# A helical minibinder against peroxisome assembly protein 12

The target was peroxisome assembly protein 12 from Diploscapter pachys, possibly a single domain of it.

Target sequence: MGNTILKKNALWTPPPAPHKLLSEAEVLSLDTYKCPLCLKRRVNDTVLSVSGYVFCFNCIDTHVKRYNACPVTGLASNNQQLIRLYIQ

The starting design, a 64-residue minibinder: QPFFFKSEEEEWKFMQKAEEQIIPILRKRNSKRVRRNVRKFIRYLRRQGSPASLHFARVLEREL

This is the structural model for those sequences.
């Protein structure tokens, strides 16, 4: 007899939310001025320190607030790890 | 938290791509506020201690 698979929740537990929006190949081929989240020219360049990647501020701020993870690497992340590289 | 990658090779690939994104930004916008924020990022990278993180930190320091 092998290991027993247990469901601990009454509700179906979905796979972890897709907090990783691009494959490794897509990320490595992305034009350097584009945001990995919106795929457009970045607005308000912002580094997520845990991955080193650069995003639009609004894109990455909204994403990490919702998913608590880097959209590129899947590493746990939060908005305290945003480093703004722009001035208003 | 350190960078978490499946392998050192994967970490280097992502760091090189991240470097390509950040360097042009710093060469265009190197204000006092941006430099302060970059130093915060450099301190984070040095705490991680991996070869890729330390290399990236040195590259950023050179650009300040």
């Amino acid at each position: 007899m092998g290991n027993t698979i247990l469901k601990k929740n009454a509700l179906w537990t979905p796979p972890p939310a897709p907090h990783k929006l691009l494959s490794e190949a897509e990320v490595l081929s992305l034009d350097t001025y584009k945001c990995p989240l919106c795929l457009k020219r970045r607005v308000n360049d912002t580094v997520l320190s845990v991955s080193g990647y650069v995003f639009c501020f609004n894109c990455i701020d909204t994403h990490v607030k919702r998913y608590n993870a880097c959209p590129v690497t899947g590493l746990a992340s939060n908005n305290q790890q945003l480093i703004r590289l722009y001035i208003q | 938290q350190p960078f978490f990658f499946k392998s050192e090779e994967e970490e280097w690939k992502f760091m090189q791509k991240a470097e390509e994104q950040i360097i042009p930004i710093l060469r265009k916008r190197n204000s006092k506020r941006v430099r302060r924020n970059v130093r915060k990022f450099i301190r984070y990278l040095r705490r991680q201690g991996s070869p890729a993180s330390l290399h990236f930190a040195r590259v950023l320091e050179r650009e300040l």

The site ran from a target helix bearing Glu24, Val27 and Leu28, across strands bearing Asp45, Val47, Gly52, Tyr53 and Val54, to Leu85 and Tyr86 near the C-terminus. The binder's first helix covered most of this surface, with its second helix alongside. All structures and outcomes here were computed, and none was confirmed by experiment. Each variant was compared with the best design up to that point, called the parent.

## The two helices and their connecting loop

The variant carrying R29S and N30R scored far below the starting design. In the binder's connecting loop, Arg29 had formed a salt bridge with target Asp45, while Asn30 had no stable partner. Moving the arginine one place along apparently did not compensate, but the variant could not be placed reliably on the target, so the cause remained uncertain.

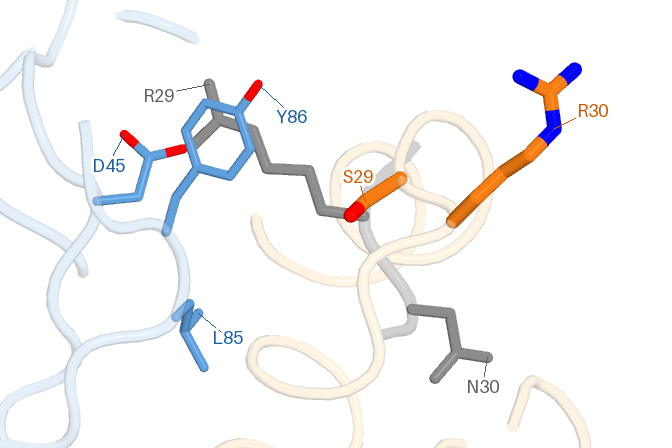
R29S and N30R are shown near target Asp45, Leu85 and Tyr86, with old side chains gray, new ones orange and target residues blue. Dashes in these pictures mark polar contacts in a single prediction; the description keeps to bonds found in a majority of the models.

I22V, in the first helix, gave a much poorer predicted binder. Ile22 had rested in a hydrophobic patch of target Val47, Val54 and Leu85, and with valine no dependable binding mode emerged. Valine keeps the branching but is one carbon shorter, which suggested that the patch needed the full reach of isoleucine.

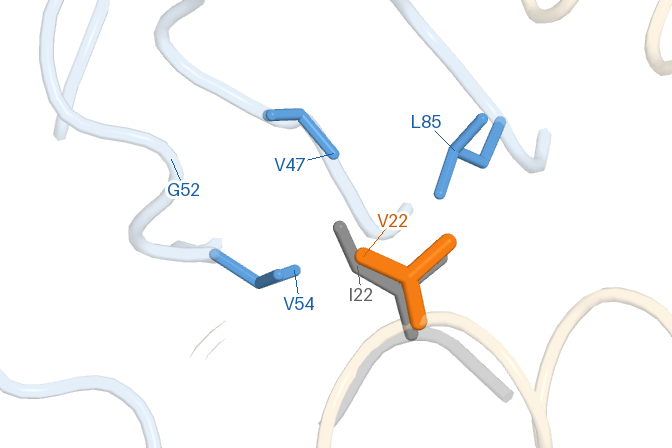
I22V is shown with target Val47, Gly52, Val54 and Leu85.

F14Y with F41L was computed to be favorable, and this variant became the parent. In the first helix, Tyr14 kept the phenylalanine's contacts with target Glu24, Val27, Tyr53 and Val72, including a backbone hydrogen bond to Tyr53. It also reached target Thr73 and hydrogen-bonded to Lys20. In the second helix, Leu41 still met target Val47 and Ser49 but gave up Gly52 and Ile83. Elsewhere, binder Asn37 picked up target Ile83, and binder Lys13 paired with target Glu24. The added hydroxyl plausibly suited the polar rim around the ring, although neither substitution was tested alone.

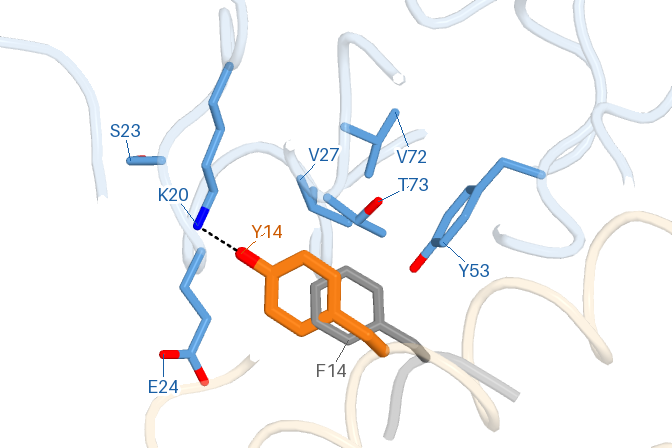
F14Y is shown among target Lys20, Glu24, Val27, Tyr53, Val72 and Thr73.

K17E with the reversion L41F was predicted to bind far worse. Binder Lys17 had lain along target Val27, Leu28 and Tyr53 and hydrogen-bonded to the backbone of Leu28 and Leu30. Glutamate cannot donate such bonds and would be repelled by carbonyl oxygens. No reliable complex was obtained, and since the starting design had accommodated Phe41, the charge reversal was the likelier cause.

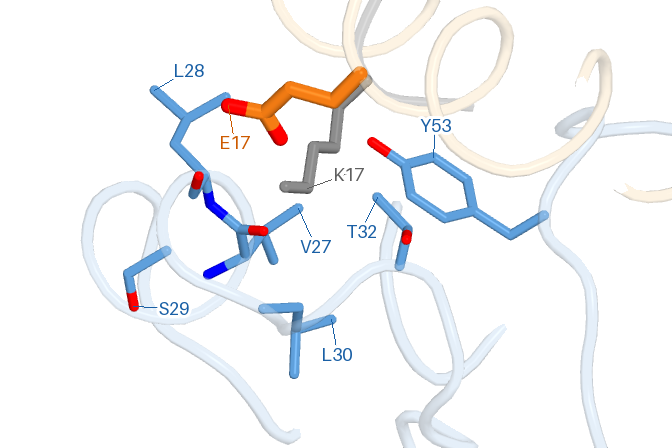
K17E is overlaid on the earlier design's pose, beside target Val27, Leu28, Leu30 and Tyr53.

I25A scored far below the parent. Late in the first helix, Ile25 had covered target Asp45, Val54 and Leu85, sharing a patch with binder Ile22. The alanine variant had no convincing placement, probably because a methyl group left too much of that patch unfilled.

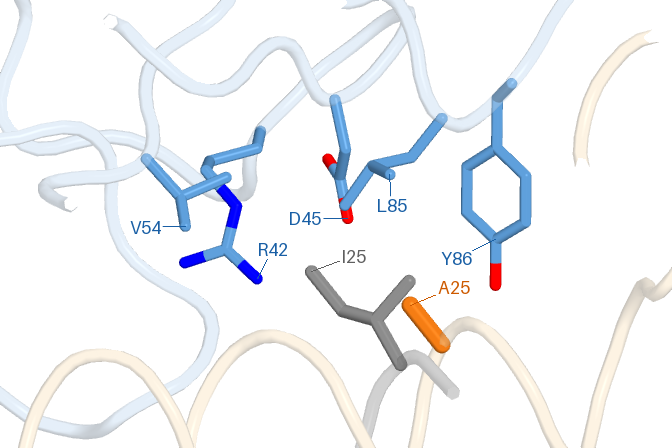
I25A is shown with target Arg42, Asp45, Val54, Leu85 and Tyr86.

K13Q was computed to be strongly unfavorable. Binder Lys13 had made a salt bridge with target Glu24 and leaned against Leu28, whereas the glutamine variant's position on the target was uncertain. Glutamine is polar but neutral, so the result pointed to a need for positive charge here.

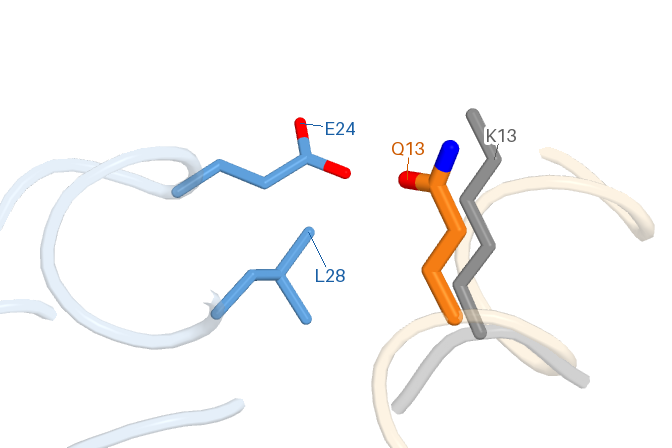
K13Q is shown beside target Glu24 and Leu28.

The loop substitution S31N produced a much poorer predicted binder. Ser31 had only grazed target Ile87, and asparagine found no lasting contact. Two interactions disappeared elsewhere: the hydrogen bond from binder Tyr14 to target Lys20, and the salt bridge from binder Arg29 to target Asp45. The small local change did not explain so large a drop.

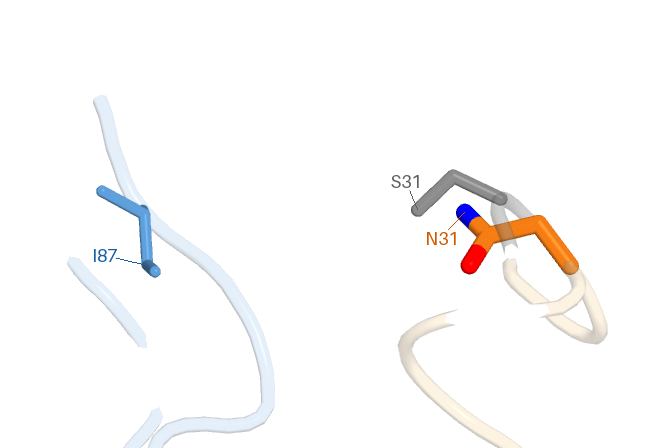
S31N is shown next to target Ile87.

## The central strands and their surroundings

Y14I together with A18M scored far below the parent. Binder Tyr14 had spanned the target's helix, Tyr53 and the Val72 loop, while binder Ala18 had sat close against target Gly52 and Tyr53. The variant could not be positioned with confidence. Losing the ring, crowding the space at position 18, or both could have been responsible.

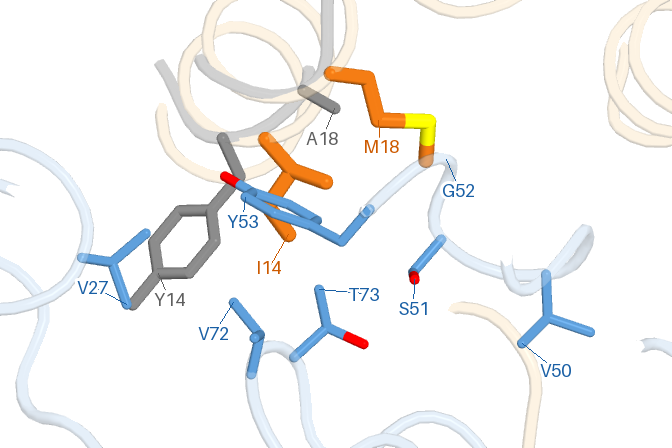
Y14I and A18M are overlaid on the earlier design's pose, with target Val27, Gly52, Tyr53 and Val72.

Q21M gave a better predicted binder and was carried forward. In the first helix, Gln21 had touched target Tyr53 and hydrogen-bonded to the backbone of Val54. Methionine gave up that bond but nestled among target Thr32, Pro36, Tyr53 and Val54. As the only substitution, it earned the credit: a flexible, nonpolar side chain apparently suited this largely hydrophobic hollow better than an amide.

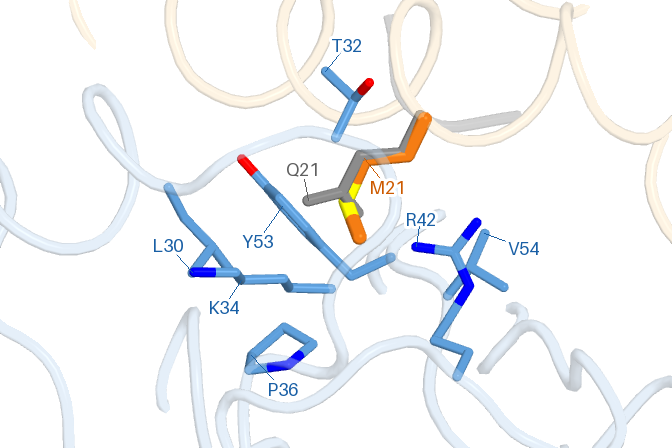
Q21M is shown among target Thr32, Pro36, Tyr53 and Val54.

The combination of P2F, A18S and L41Y was computed to be strongly unfavorable. Binder position 2 lost a faint contact with target Leu75. Ser18 hydrogen-bonded to the backbone of target Gly52 but no longer met Tyr53, and Tyr41 added target Ile83 to the leucine's contacts. The binder shifted, separating its Phe5 from target Thr73 and its Tyr14 from target Val27. The new contacts may have come at the expense of the overall fit, though no single substitution could be blamed.

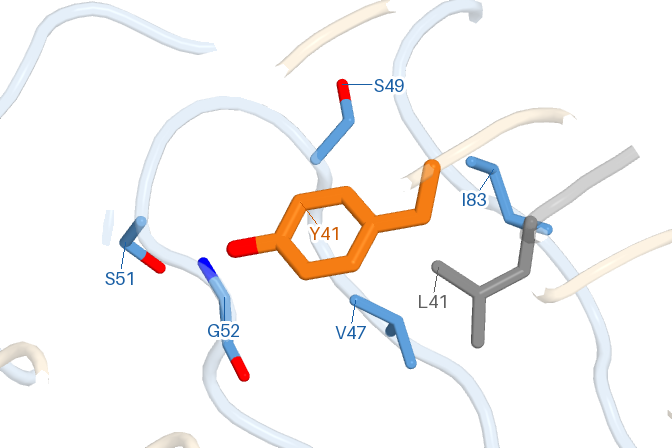
L41Y is shown with target Val47, Ser49, Gly52 and Ile83.

With K17L and S31T, the design was predicted to bind far worse. Leu17 preserved the contacts with target Val27, Leu28 and Tyr53 but lost the hydrogen bonds to the backbone of Leu28 and Leu30. Thr31 had no stable partner, and binder Arg29 lost its salt bridge to target Asp45. Taken with K17E, this suggested that the lysine's amino group mattered beyond its greasy stem, although neither replacement was made alone.

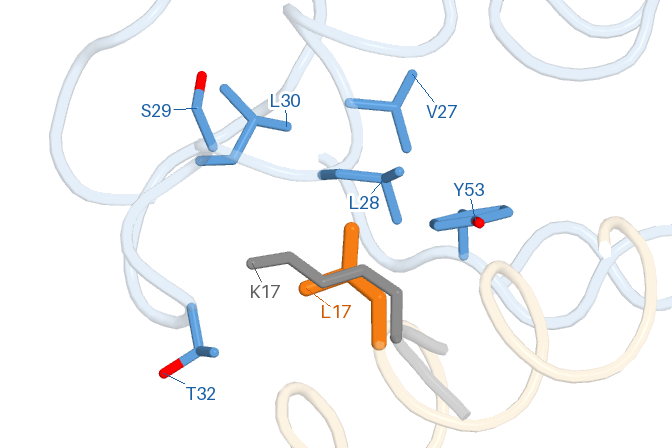
K17L is shown against target Val27, Leu28, Leu30 and Tyr53.

## The N-terminal loop and the helical face

F5T with S31V scored about level with the parent and was not kept. Threonine lost the contact that Phe5, in the binder's N-terminal loop, had made with target Thr73, and Val31 did not engage the target. Binder Phe3 moved onto target Val50 and Ser51, perhaps in compensation. Binder Ile22 and Val34 left target Leu85, and binder Arg29 traded target Asp45 for Tyr86, so that salt bridge appeared dispensable here.

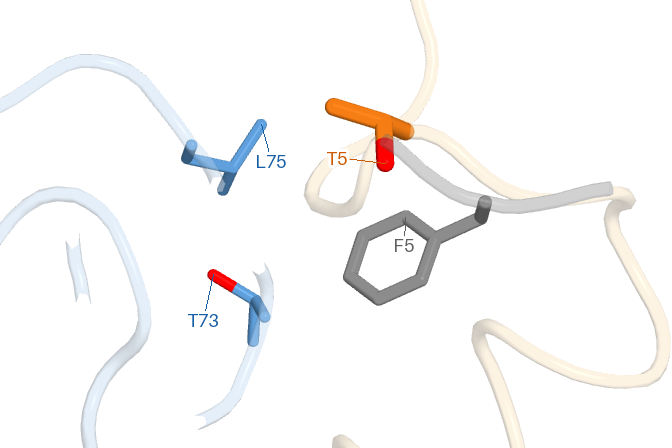
F5T is shown near target Thr73 and Leu75, with the old binder overlaid on the new pose.

F4V with S31I was computed to be roughly neutral, and the parent stayed. Binder Phe4 had lain against target Gly74 and Leu75, whereas valine only brushed Leu75. Ile31 made no persistent contact, while binder Arg33 reached target Ile87. The ring at position 4 thus seemed to contribute little, and serine was evidently not required at position 31.

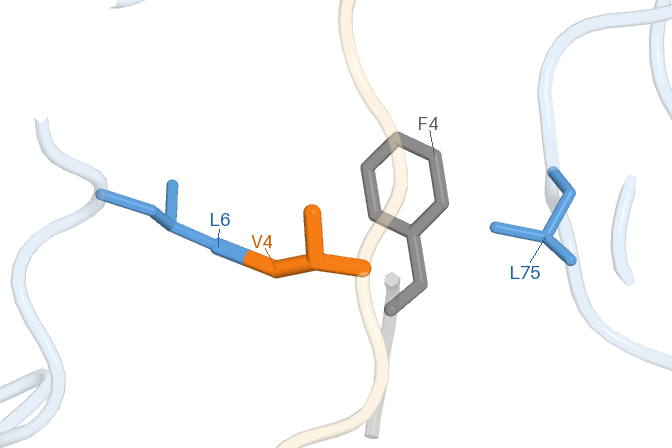
F4V is shown near target Leu6 and Leu75, with the old binder superimposed on the new pose.

Y14S, I25H and S31Y together made a much poorer predicted binder. Serine removed the ring that had contacted target Val27, Tyr53 and Val72, and histidine put a polar ring where isoleucine had covered target Val54 and Leu85. No trustworthy complex resulted. Either loss seemed a likelier cause than the change at peripheral position 31, but the effects could not be separated.

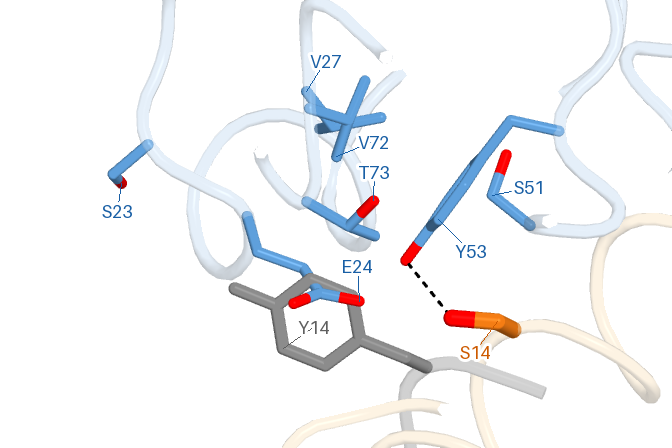
Y14S is shown among target Glu24, Val27, Tyr53, Val72 and Thr73.

F3I with V34M scored below the parent. Ile3, like the phenylalanine, only skimmed target Leu75. In the second helix, Met34 kept the valine's contact with target Leu85 and added Tyr86, and binder Lys17 gained a contact with target Leu30. These additions did not account for the decline.

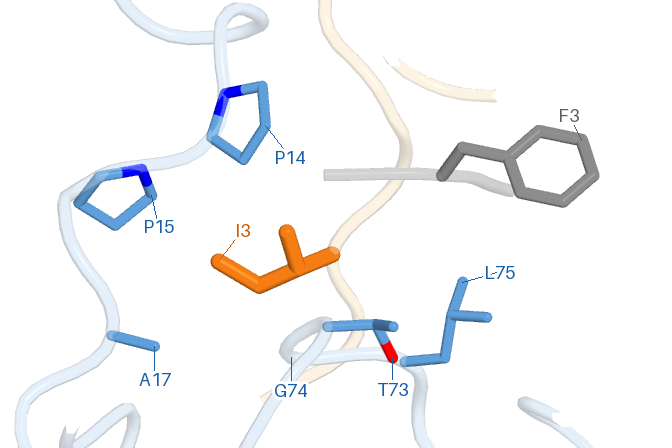
F3I is shown near target Pro14, Pro15, Thr73 and Leu75, with the old binder overlaid on the new pose.

The variant with F5Y, K13R and P24A was predicted to bind better and became the parent. Tyr5 retained target Thr73 and extended to Leu75. Lys13 had touched only target Leu28 in the parent's model, whereas Arg13 lay against target Glu24 and formed a salt bridge with it. Ala24 brushed target Thr32, where proline had made no stable contact, and removing a proline may have steadied the first helix. Any of the three could have helped. The gain came even though binder Arg29 exchanged target Asp45 for Tyr86, binder Ile22 and Val34 left target Leu85, and binder Lys28 approached the like-charged target Arg41. Binder Arg33 also settled against target Tyr86.

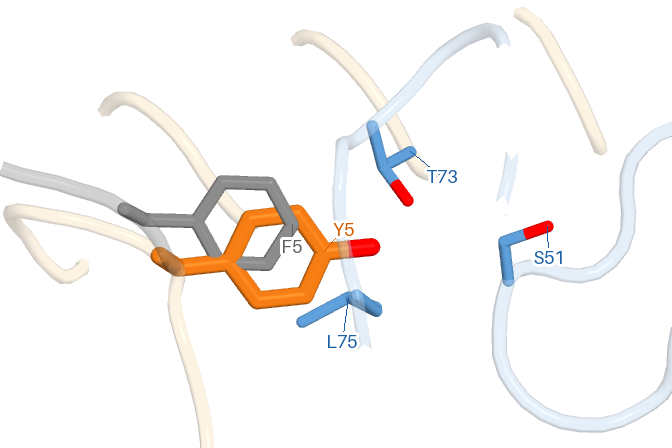
F5Y is shown with target Ser51, Thr73 and Leu75, with the old binder superimposed on the new pose.

F4Q, Y14Q and A18F were computed to be strongly unfavorable in combination. Binder Phe4 had been only marginally in contact with target Leu75, but Tyr14 and Ala18 had both sat against target Tyr53 at the heart of the site. The variant's placement was unreliable. As with Y14I and A18M, removing the ring at position 14 while adding bulk opposite target Gly52 probably spoiled the fit.

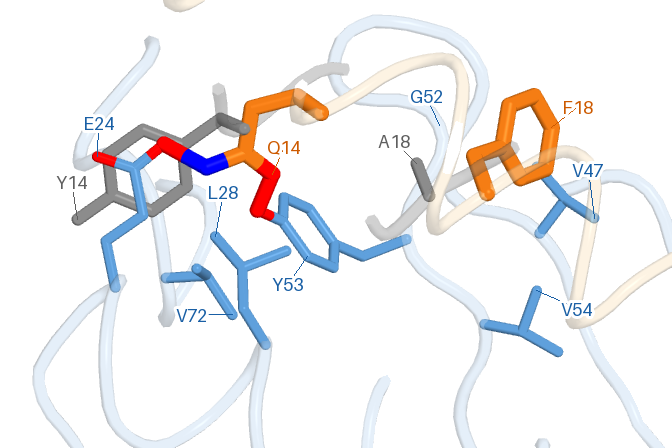
Y14Q and A18F are shown with target Glu24, Gly52, Tyr53, Val54 and Val72.

A24G with Y44M scored about the same as the parent and was not adopted. Gly24 lost the alanine's light touch on target Thr32. In the second helix, Met44 kept the tyrosine's contact with target Ser49 but not with Val50. Both lost contacts seemed to be minor.

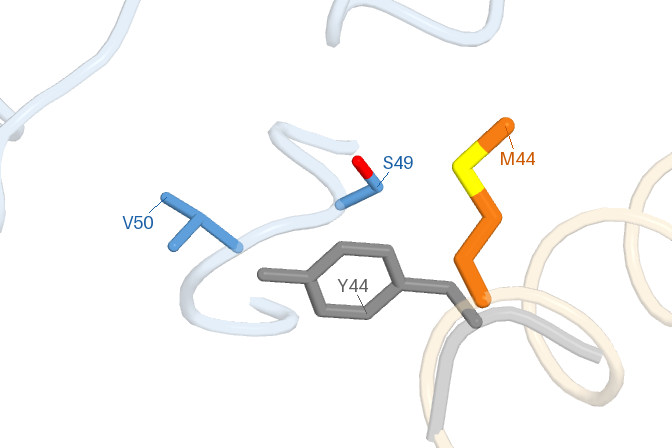
Y44M is shown beside target Ser49 and Val50.

## The interface as a whole

The best design carried F5Y, K13R, F14Y, Q21M, P24A and F41L. It scored far above the starting design, and its interface was predicted with confidence.

Final sequence: QPFFYKSEEEEWRYMQKAEEMIIAILRKRNSKRVRRNVRKLIRYLRRQGSPASLHFARVLEREL

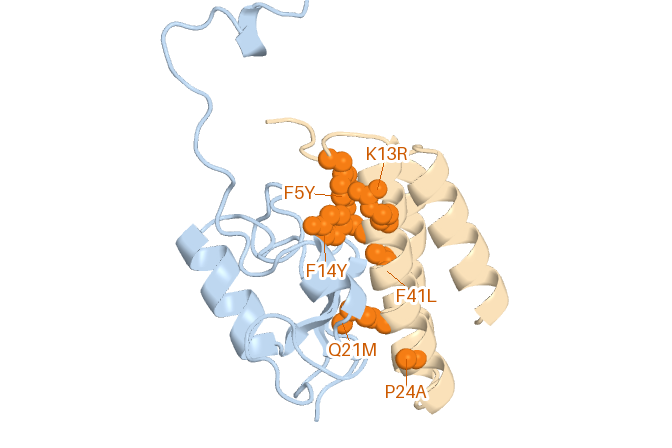
The whole final complex is shown with the target pale blue, the binder pale orange and side chains that differ from the start as orange spheres.

The predictions favored a binder whose first helix carried the interface. That helix did best with an aromatic ring at position 14 against target Val27, Tyr53 and Val72, a small alanine at 18 opposite target Gly52, methionine at 21 reaching toward target Pro36, and isoleucines at 22 and 25 around target Val54. Beside this hydrophobic stripe, they favored a positive side chain at binder position 13 for target Glu24, and lysine at 17 for the backbone of target Leu28 and Leu30. Single substitutions supported the preferences at 13, 21, 22 and 25, while the rest were inferred from combinations.

At the edges, binder Tyr5, Ala24 and Leu41 belonged to favorable combinations, positions 4 and 44 tolerated change, and position 31 gave mixed results. The predictions argued against shortening either isoleucine, removing the positive charge at 13 or 17, losing the ring at 14 or enlarging position 18.